Engineer: The target is a phosphohydrolase from Chromobacterium.

Target sequence: MSSTILVNSGILFDPIRPNPADIRIEDIAHALSNVCRFNGHTRQFYSVAQHSVIVSTLVPNHLALAALFHDGSEAYISDVTRPVKPYLEGYACIEQRIQDAIGAAFNIDPALFKHPEIARADLIALATERRDLMPNHPAPWPCLAGLSPLPHAIHAVGPETARAMFIGAYEMLLAERSAA

Starting minibinder: SRDELVKEIEEKLKGFPKYHKIFEELKKEIDNSLQLVFVFLFEVLKDAEDNGDDDDDEEVIAALIDILKDLAKKNR

Predicted starting complex, target first:
Amino acid sequence: MSSTILVNSGILFDPIRPNPADIRIEDIAHALSNVCRFNGHTRQFYSVAQHSVIVSTLVPNHLALAALFHDGSEAYISDVTRPVKPYLEGYACIEQRIQDAIGAAFNIDPALFKHPEIARADLIALATERRDLMPNHPAPWPCLAGLSPLPHAIHAVGPETARAMFIGAYEMLLAERSAA
Amino acid sequence: SRDELVKEIEEKLKGFPKYHKIFEELKKEIDNSLQLVFVFLFEVLKDAEDNGDDDDDEEVIAALIDILKDLAKKNR
Repeated sequence: MSSTILVNSGILFDPIRPNPADIRIEDIAHALSNVCRFNGHTRQFYSVAQHSVIVSTLVPNHLALAALFHDGSEAYISDVTRPVKPYLEGYACIEQRIQDAIGAAFNIDPALFKHPEIARADLIALATERRDLMPNHPAPWPCLAGLSPLPHAIHAVGPETARAMFIGAYEMLLAERSAA
Repeated sequence: SRDELVKEIEEKLKGFPKYHKIFEELKKEIDNSLQLVFVFLFEVLKDAEDNGDDDDDEEVIAALIDILKDLAKKNR
């Protein structure tokens, strides 16, 4: 039985047995810019691509490329809401294999995707996104305890702008890595 | 480099004194080049929505994206 999916570039990508040679920056940027954060429940469209760019700006330079791709598997398998994910046997393993393939494709140590500084940056982004993009609710989110959101508001952008920002961040970070 | 990025952005902002002022304030606060560019882009987008100034915003946004593309080419 074929486990491949057709991606925007025309490649037949296998999310179960991912091949790094089949991973393209253009496919990731296209898909992530069309994947909604918060399962689409933000007050306006807000993408994983824009989230990923924000997170990449909140870590030291040597982690920034890994931060940009930390949700990269969502380009291929989308995201499952956090309360549901533990009930899906095998999902985390598939997620990890795709992240490993992304690391291989872009010469990123896949251990960096789970680096504590990236995890912290992700939570700062989450706190900011809640403040700026989610409906108001008085209940605190425990994972955000003790975190301050960014001083500057997030202005959600559409898919075309988010894709350009993701590719732009990638190209800038790739050039900086080569110069170092 | 940060200095090259800042110079290129400032050149593009010569026709847009409001956005040049915003950029100067952010440049003082933000040392990281990637953060500076994207925080500035978000401020331009916010200002556009708040004030309804469509033409200048689109030109500045397009210019910032072009700068990112040009920097990537120069560093290849």

All structures and binding effects here are computed predictions that would need confirming by experiment.

What does L5M+L34M do to the binder?

Analyst: It is predicted to be neutral, so the parent sequence stays. Binder L34, in helix 3, lies against the target's T57, A169, M172 and L173. Methionine, also hydrophobic, keeps M172 and L173, while binder F38 takes up T57. Position 5 only grazes target M172 either way.

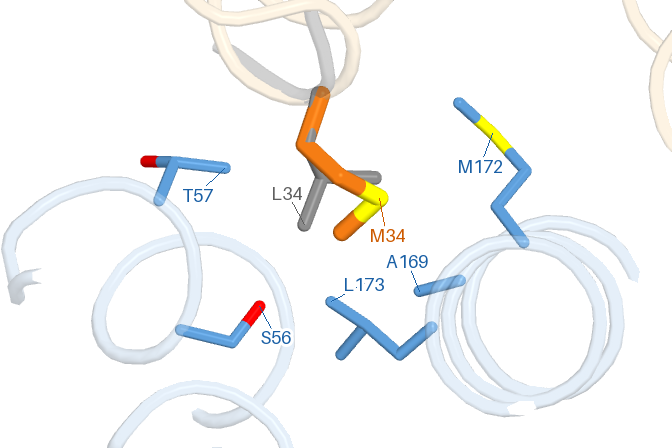
L34M beside target T57, A169, M172 and L173, with the old side chain gray, the new one orange and target residues blue. In every panel, a dashed line is a polar contact in that particular model; the text follows the consensus of the predictions, so the two can differ.

Engineer: And L5M+F38L+E43M+L68T?

Analyst: That ranks worse, with no reliable placement on the target. In the parent sequence, F38 covers target V53, M165 and A169, and L68 in helix 4 rests on target G168. Smaller side chains may leave gaps there, but no mutation is isolated.

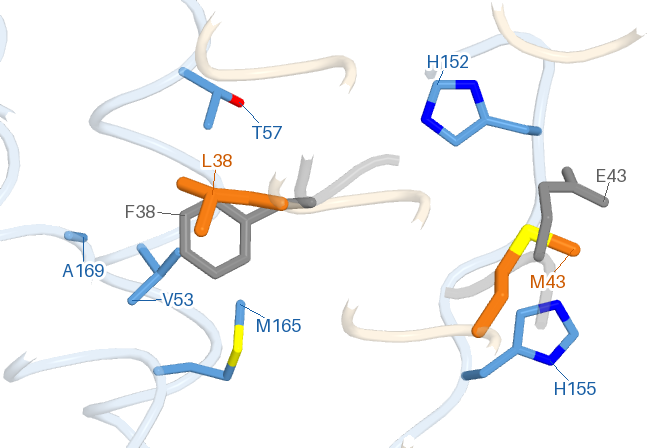
F38L and E43M near target V53, H152, M165 and A169.

Engineer: What about F38M+E43R?

Analyst: The predicted effect is negative, and the binding mode is uncertain. Methionine may fill the hydrophobic patch less well than F38's ring, though the charge reversal at binder 43, near target H152, could also matter.

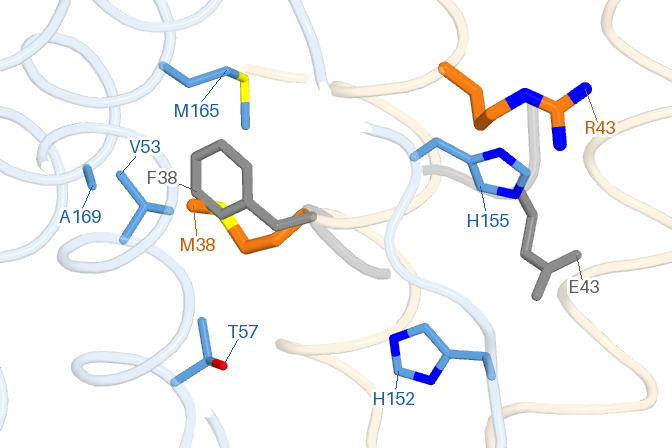
F38M and E43R near target V53, H152, M165 and A169.

Engineer: How does L34I fare alone?

Analyst: It is predicted to be deleterious, and no dependable complex emerges. Isoleucine branches closer to the backbone than leucine or methionine, which may fit poorly against target M172 and L173.

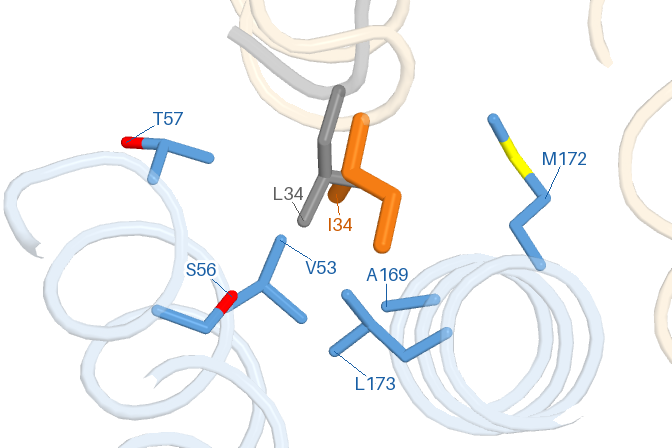
L34I among target T57, A169, M172 and L173.

Engineer: Next is E29A+L41V+E43K+E49L.

Analyst: It is inferior by the score, with an unresolved pose. Binder E29 and E49 hydrogen-bond to target H152 and H155, respectively, which alanine and leucine side chains cannot do. Shortening binder L41 may also cost its contact with target M165.

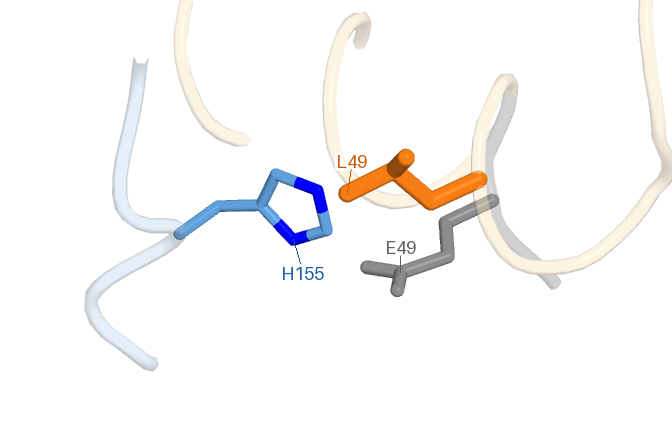
E49L by target H155, with the variant overlaid on the parent pose.

Engineer: What happens with Q35H+F38W+F42Y+L68Q?

Analyst: This is predicted to be harmful, and its placement is unclear. Binder Q35 originally meets target T57, and F42 meets Q50, I54 and M165. Larger rings could crowd the interface, and glutamine makes position 68 polar, but the causes are inseparable.

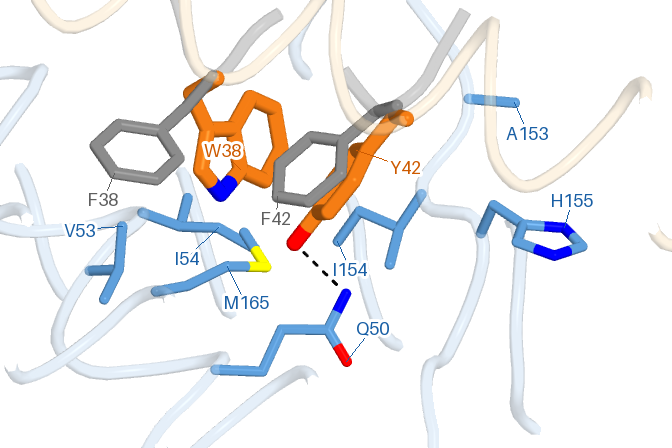
F42Y and F38W near target Q50, V53, I54 and M165.

Engineer: And E43S?

Analyst: It is predicted to be harmless, though no improvement, so it is not kept. Binder E43 only brushes target H152, and serine makes no lasting contact. Binder A72 also slips off target E171, apparently at little cost.

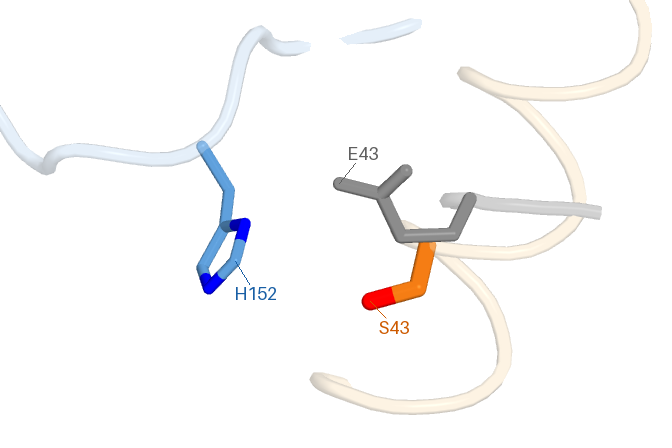
E43S near target H152.

Engineer: What about L26Y+S33A+E43L+E49K?

Analyst: The variant ranks worse and cannot be placed with confidence. Binder L26, S33 and E43 have only marginal contacts, so losing E49's carboxylate at target H155 is a plausible, unproven cause.

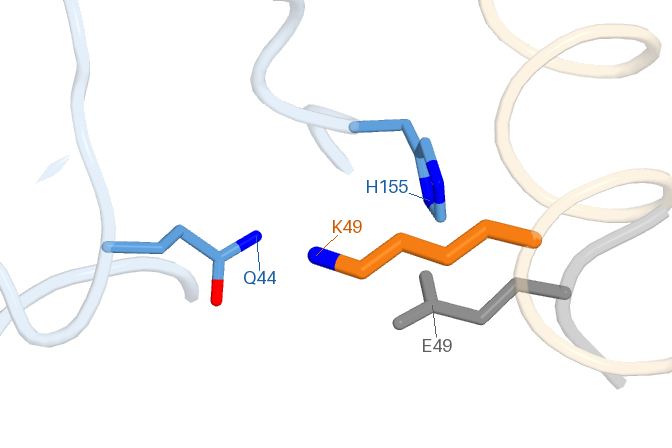
E49K near target Q44 and H155, overlaid on the parent pose.

Engineer: What does E29G do?

Analyst: Its predicted effect is negative, with no trustworthy pose. Glycine removes the side chain that hydrogen-bonds to target H152 and may also loosen the binder's helix 2.

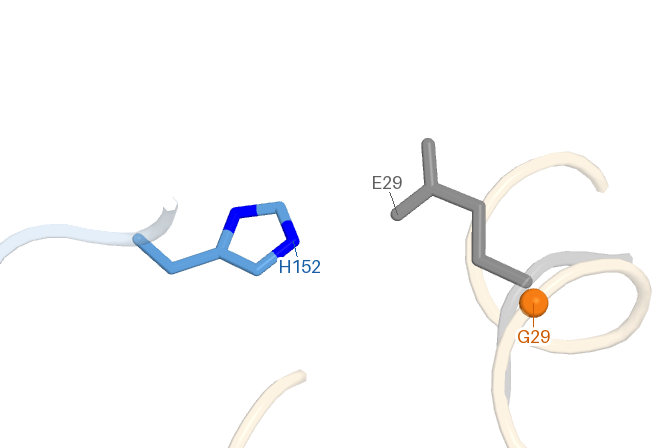
E29G beside target H152, overlaid on the parent pose.

Engineer: The next step is Q35L+F42L+K46A+A72K.

Analyst: It is inferior by the score, and the docking is uncertain. It alters binder residues facing target T57, I54, H155 and E171, respectively, and the original contacts do not single out a cause.

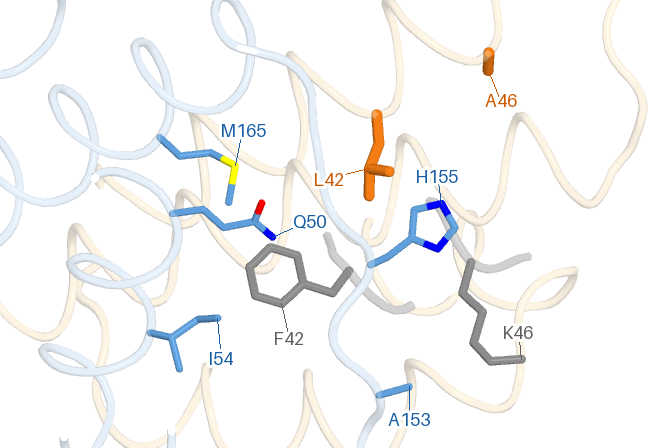
F42L and K46A near target Q50, I54, H155 and M165, overlaid on the parent pose.

Engineer: How about F38L+A72I?

Analyst: That is predicted to be deleterious, again without a settled pose. Leucine may underfill the space at target V53, M165 and A169, while isoleucine puts hydrophobic bulk beside the charged target E171.

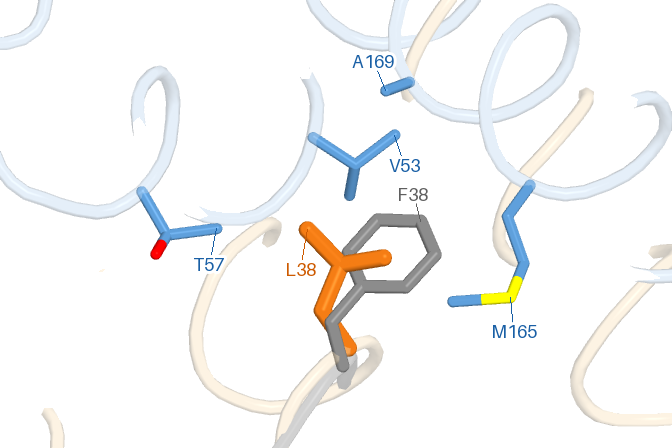
F38L near target V53, M165 and A169, overlaid on the parent pose.

Engineer: And V37F?

Analyst: It ranks far better and becomes the parent sequence. Binder V37, in helix 3, has no steady contact, whereas phenylalanine reaches target M172. Aromatic rings pair well with methionine, which probably explains the gain. Binder F38 also gains M172 as L34 loses it, I65 shifts from target A164 to T161, and L68 picks up A164.

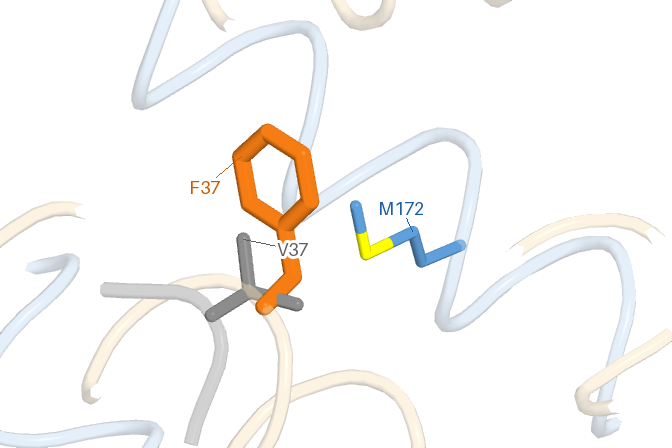
V37F beside target M172.

Engineer: What does L45F+A72K do on that background?

Analyst: It is predicted to be beneficial, and both mutations carry forward. Binder F45 keeps leucine's partners, target H155 and V157, but offers a broader surface. Where A72 now only skims the target, K72 lies along target E171 and forms a salt bridge with target E26. Binder S33 and N75 add hydrogen bonds to target E176 and the E171 backbone, respectively. Either mutation could be responsible.

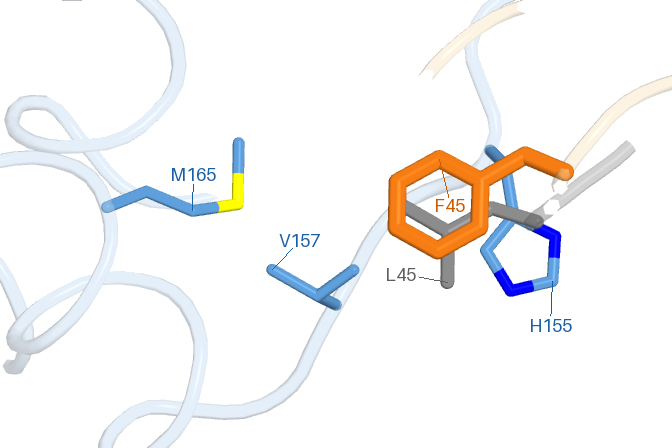
L45F near target H155, V157 and M165.

Engineer: Then E49D+L68I?

Analyst: It ranks far worse. Binder D49 still hydrogen-bonds to target H155, but I68 retains only G168, where leucine also reaches target A164 and M165. The bond from binder S33 to target E176 goes too. Poorer packing by isoleucine is a reasonable guess, though the shorter acid may contribute.

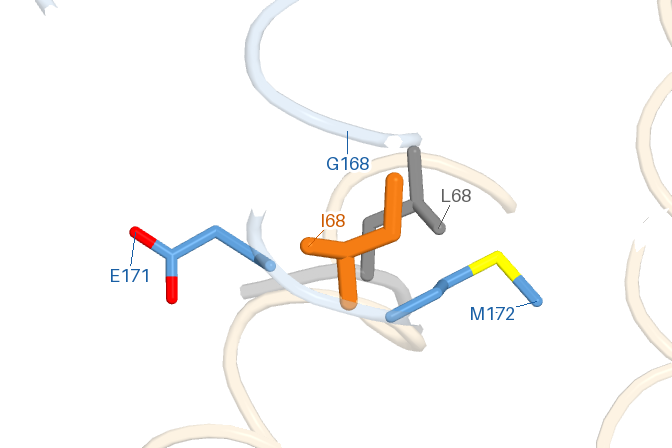
L68I near target G168, E171 and M172, with the parent binder overlaid on the new pose.

Engineer: What about F38Y?

Analyst: It is predicted to be harmful. Tyrosine keeps target V53 and M165 and hydrogen-bonds to the target backbone, but gives up F38's packing against T57, A169 and M172. The new bonding apparently does not repay fitting a hydroxyl into this largely hydrophobic site.

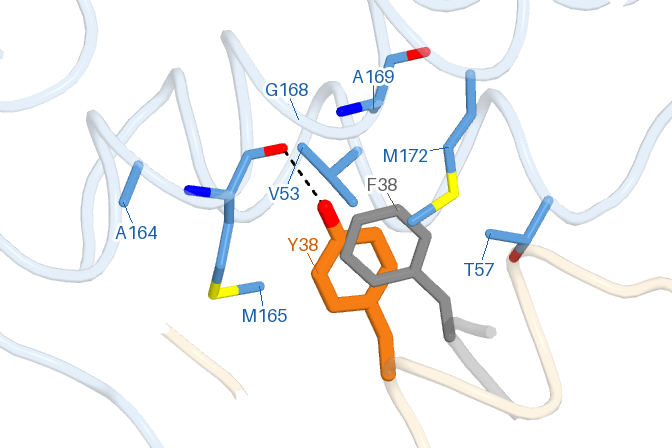
F38Y among target V53, T57, M165, A169 and M172.

Engineer: And F38L+L41G+F42L+L68Q?

Analyst: The predicted effect is strongly negative, and no credible pose remains. All these binder positions touch target M165, though F42 now does so only lightly. Together the mutations probably strip its hydrophobic cover, and glycine may weaken helix 3.

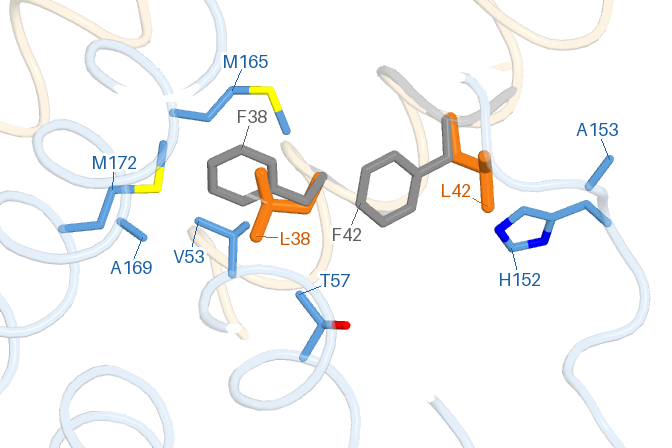
F38L and F42L near target V53, M165, A169 and M172, overlaid on the parent pose.

Engineer: What does D31K+Q35A+F42N+I65F give?

Analyst: It is superior by the score and is kept. Binder N42 replaces a loosely engaged ring with an amide that hydrogen-bonds to the target loop's backbone at A153 and H155. In helix 4, F65 covers target A164 and M165, where isoleucine meets T161. Binder A35 settles against target T57, which glutamine by now only grazes, and loop position 31 stays clear of the target. The new bonds and aromatic packing may both help, but neither is isolated.

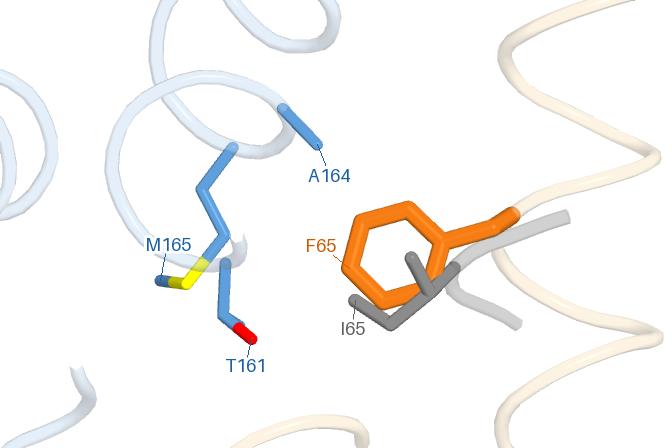
I65F near target T161, A164 and M165.

Engineer: Which design is best overall?

Analyst: This one, carrying D31K+Q35A+V37F+F42N+L45F+I65F+A72K. It ranks far better than the start and has a confidently predicted interface.

Its sequence is: SRDELVKEIEEKLKGFPKYHKIFEELKKEIKNSLALFFVFLNEVFKDAEDNGDDDDDEEVIAALFDILKDLKKKNR

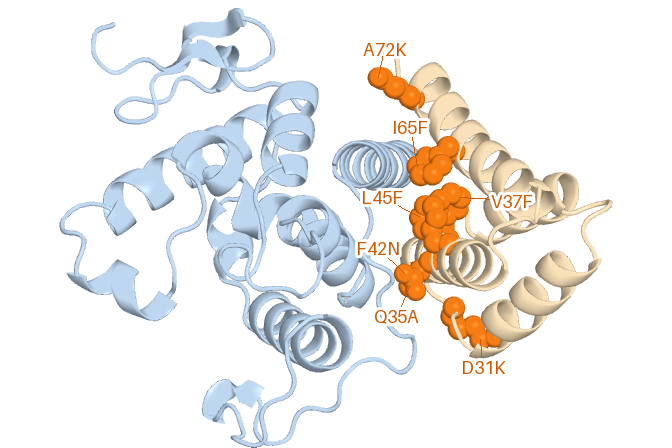
The final complex, with the target pale blue, the binder pale orange and side chains changed from the start as orange spheres.

Engineer: So what does this target want from a binder?

Analyst: The predictions favor hydrophobic cover, from binder helices 3 and 4, over target V53, M165, A169 and M172. Phenylalanine at binder 37 has the clearest support, alongside F38 and leucines at 34, 41 and 68. F45 and F65 extend the cover, though each arrives with other mutations.

At the target loop, they favor hydrogen-bonding side chains: binder E29 at H152, E49 at H155 and N42 at the backbone. Binder K72 and N75 suit the area around target E171, although K72's salt bridge is not evident in the final model. Binder 43 tolerates serine in the starting design.

The predictions argue against isoleucine at binder 34, tyrosine at 38 and glycine at 29. Other replacements of F38, and any tried at L41, E49 or L68, also rank worse, but only in combinations, so those warnings are less certain.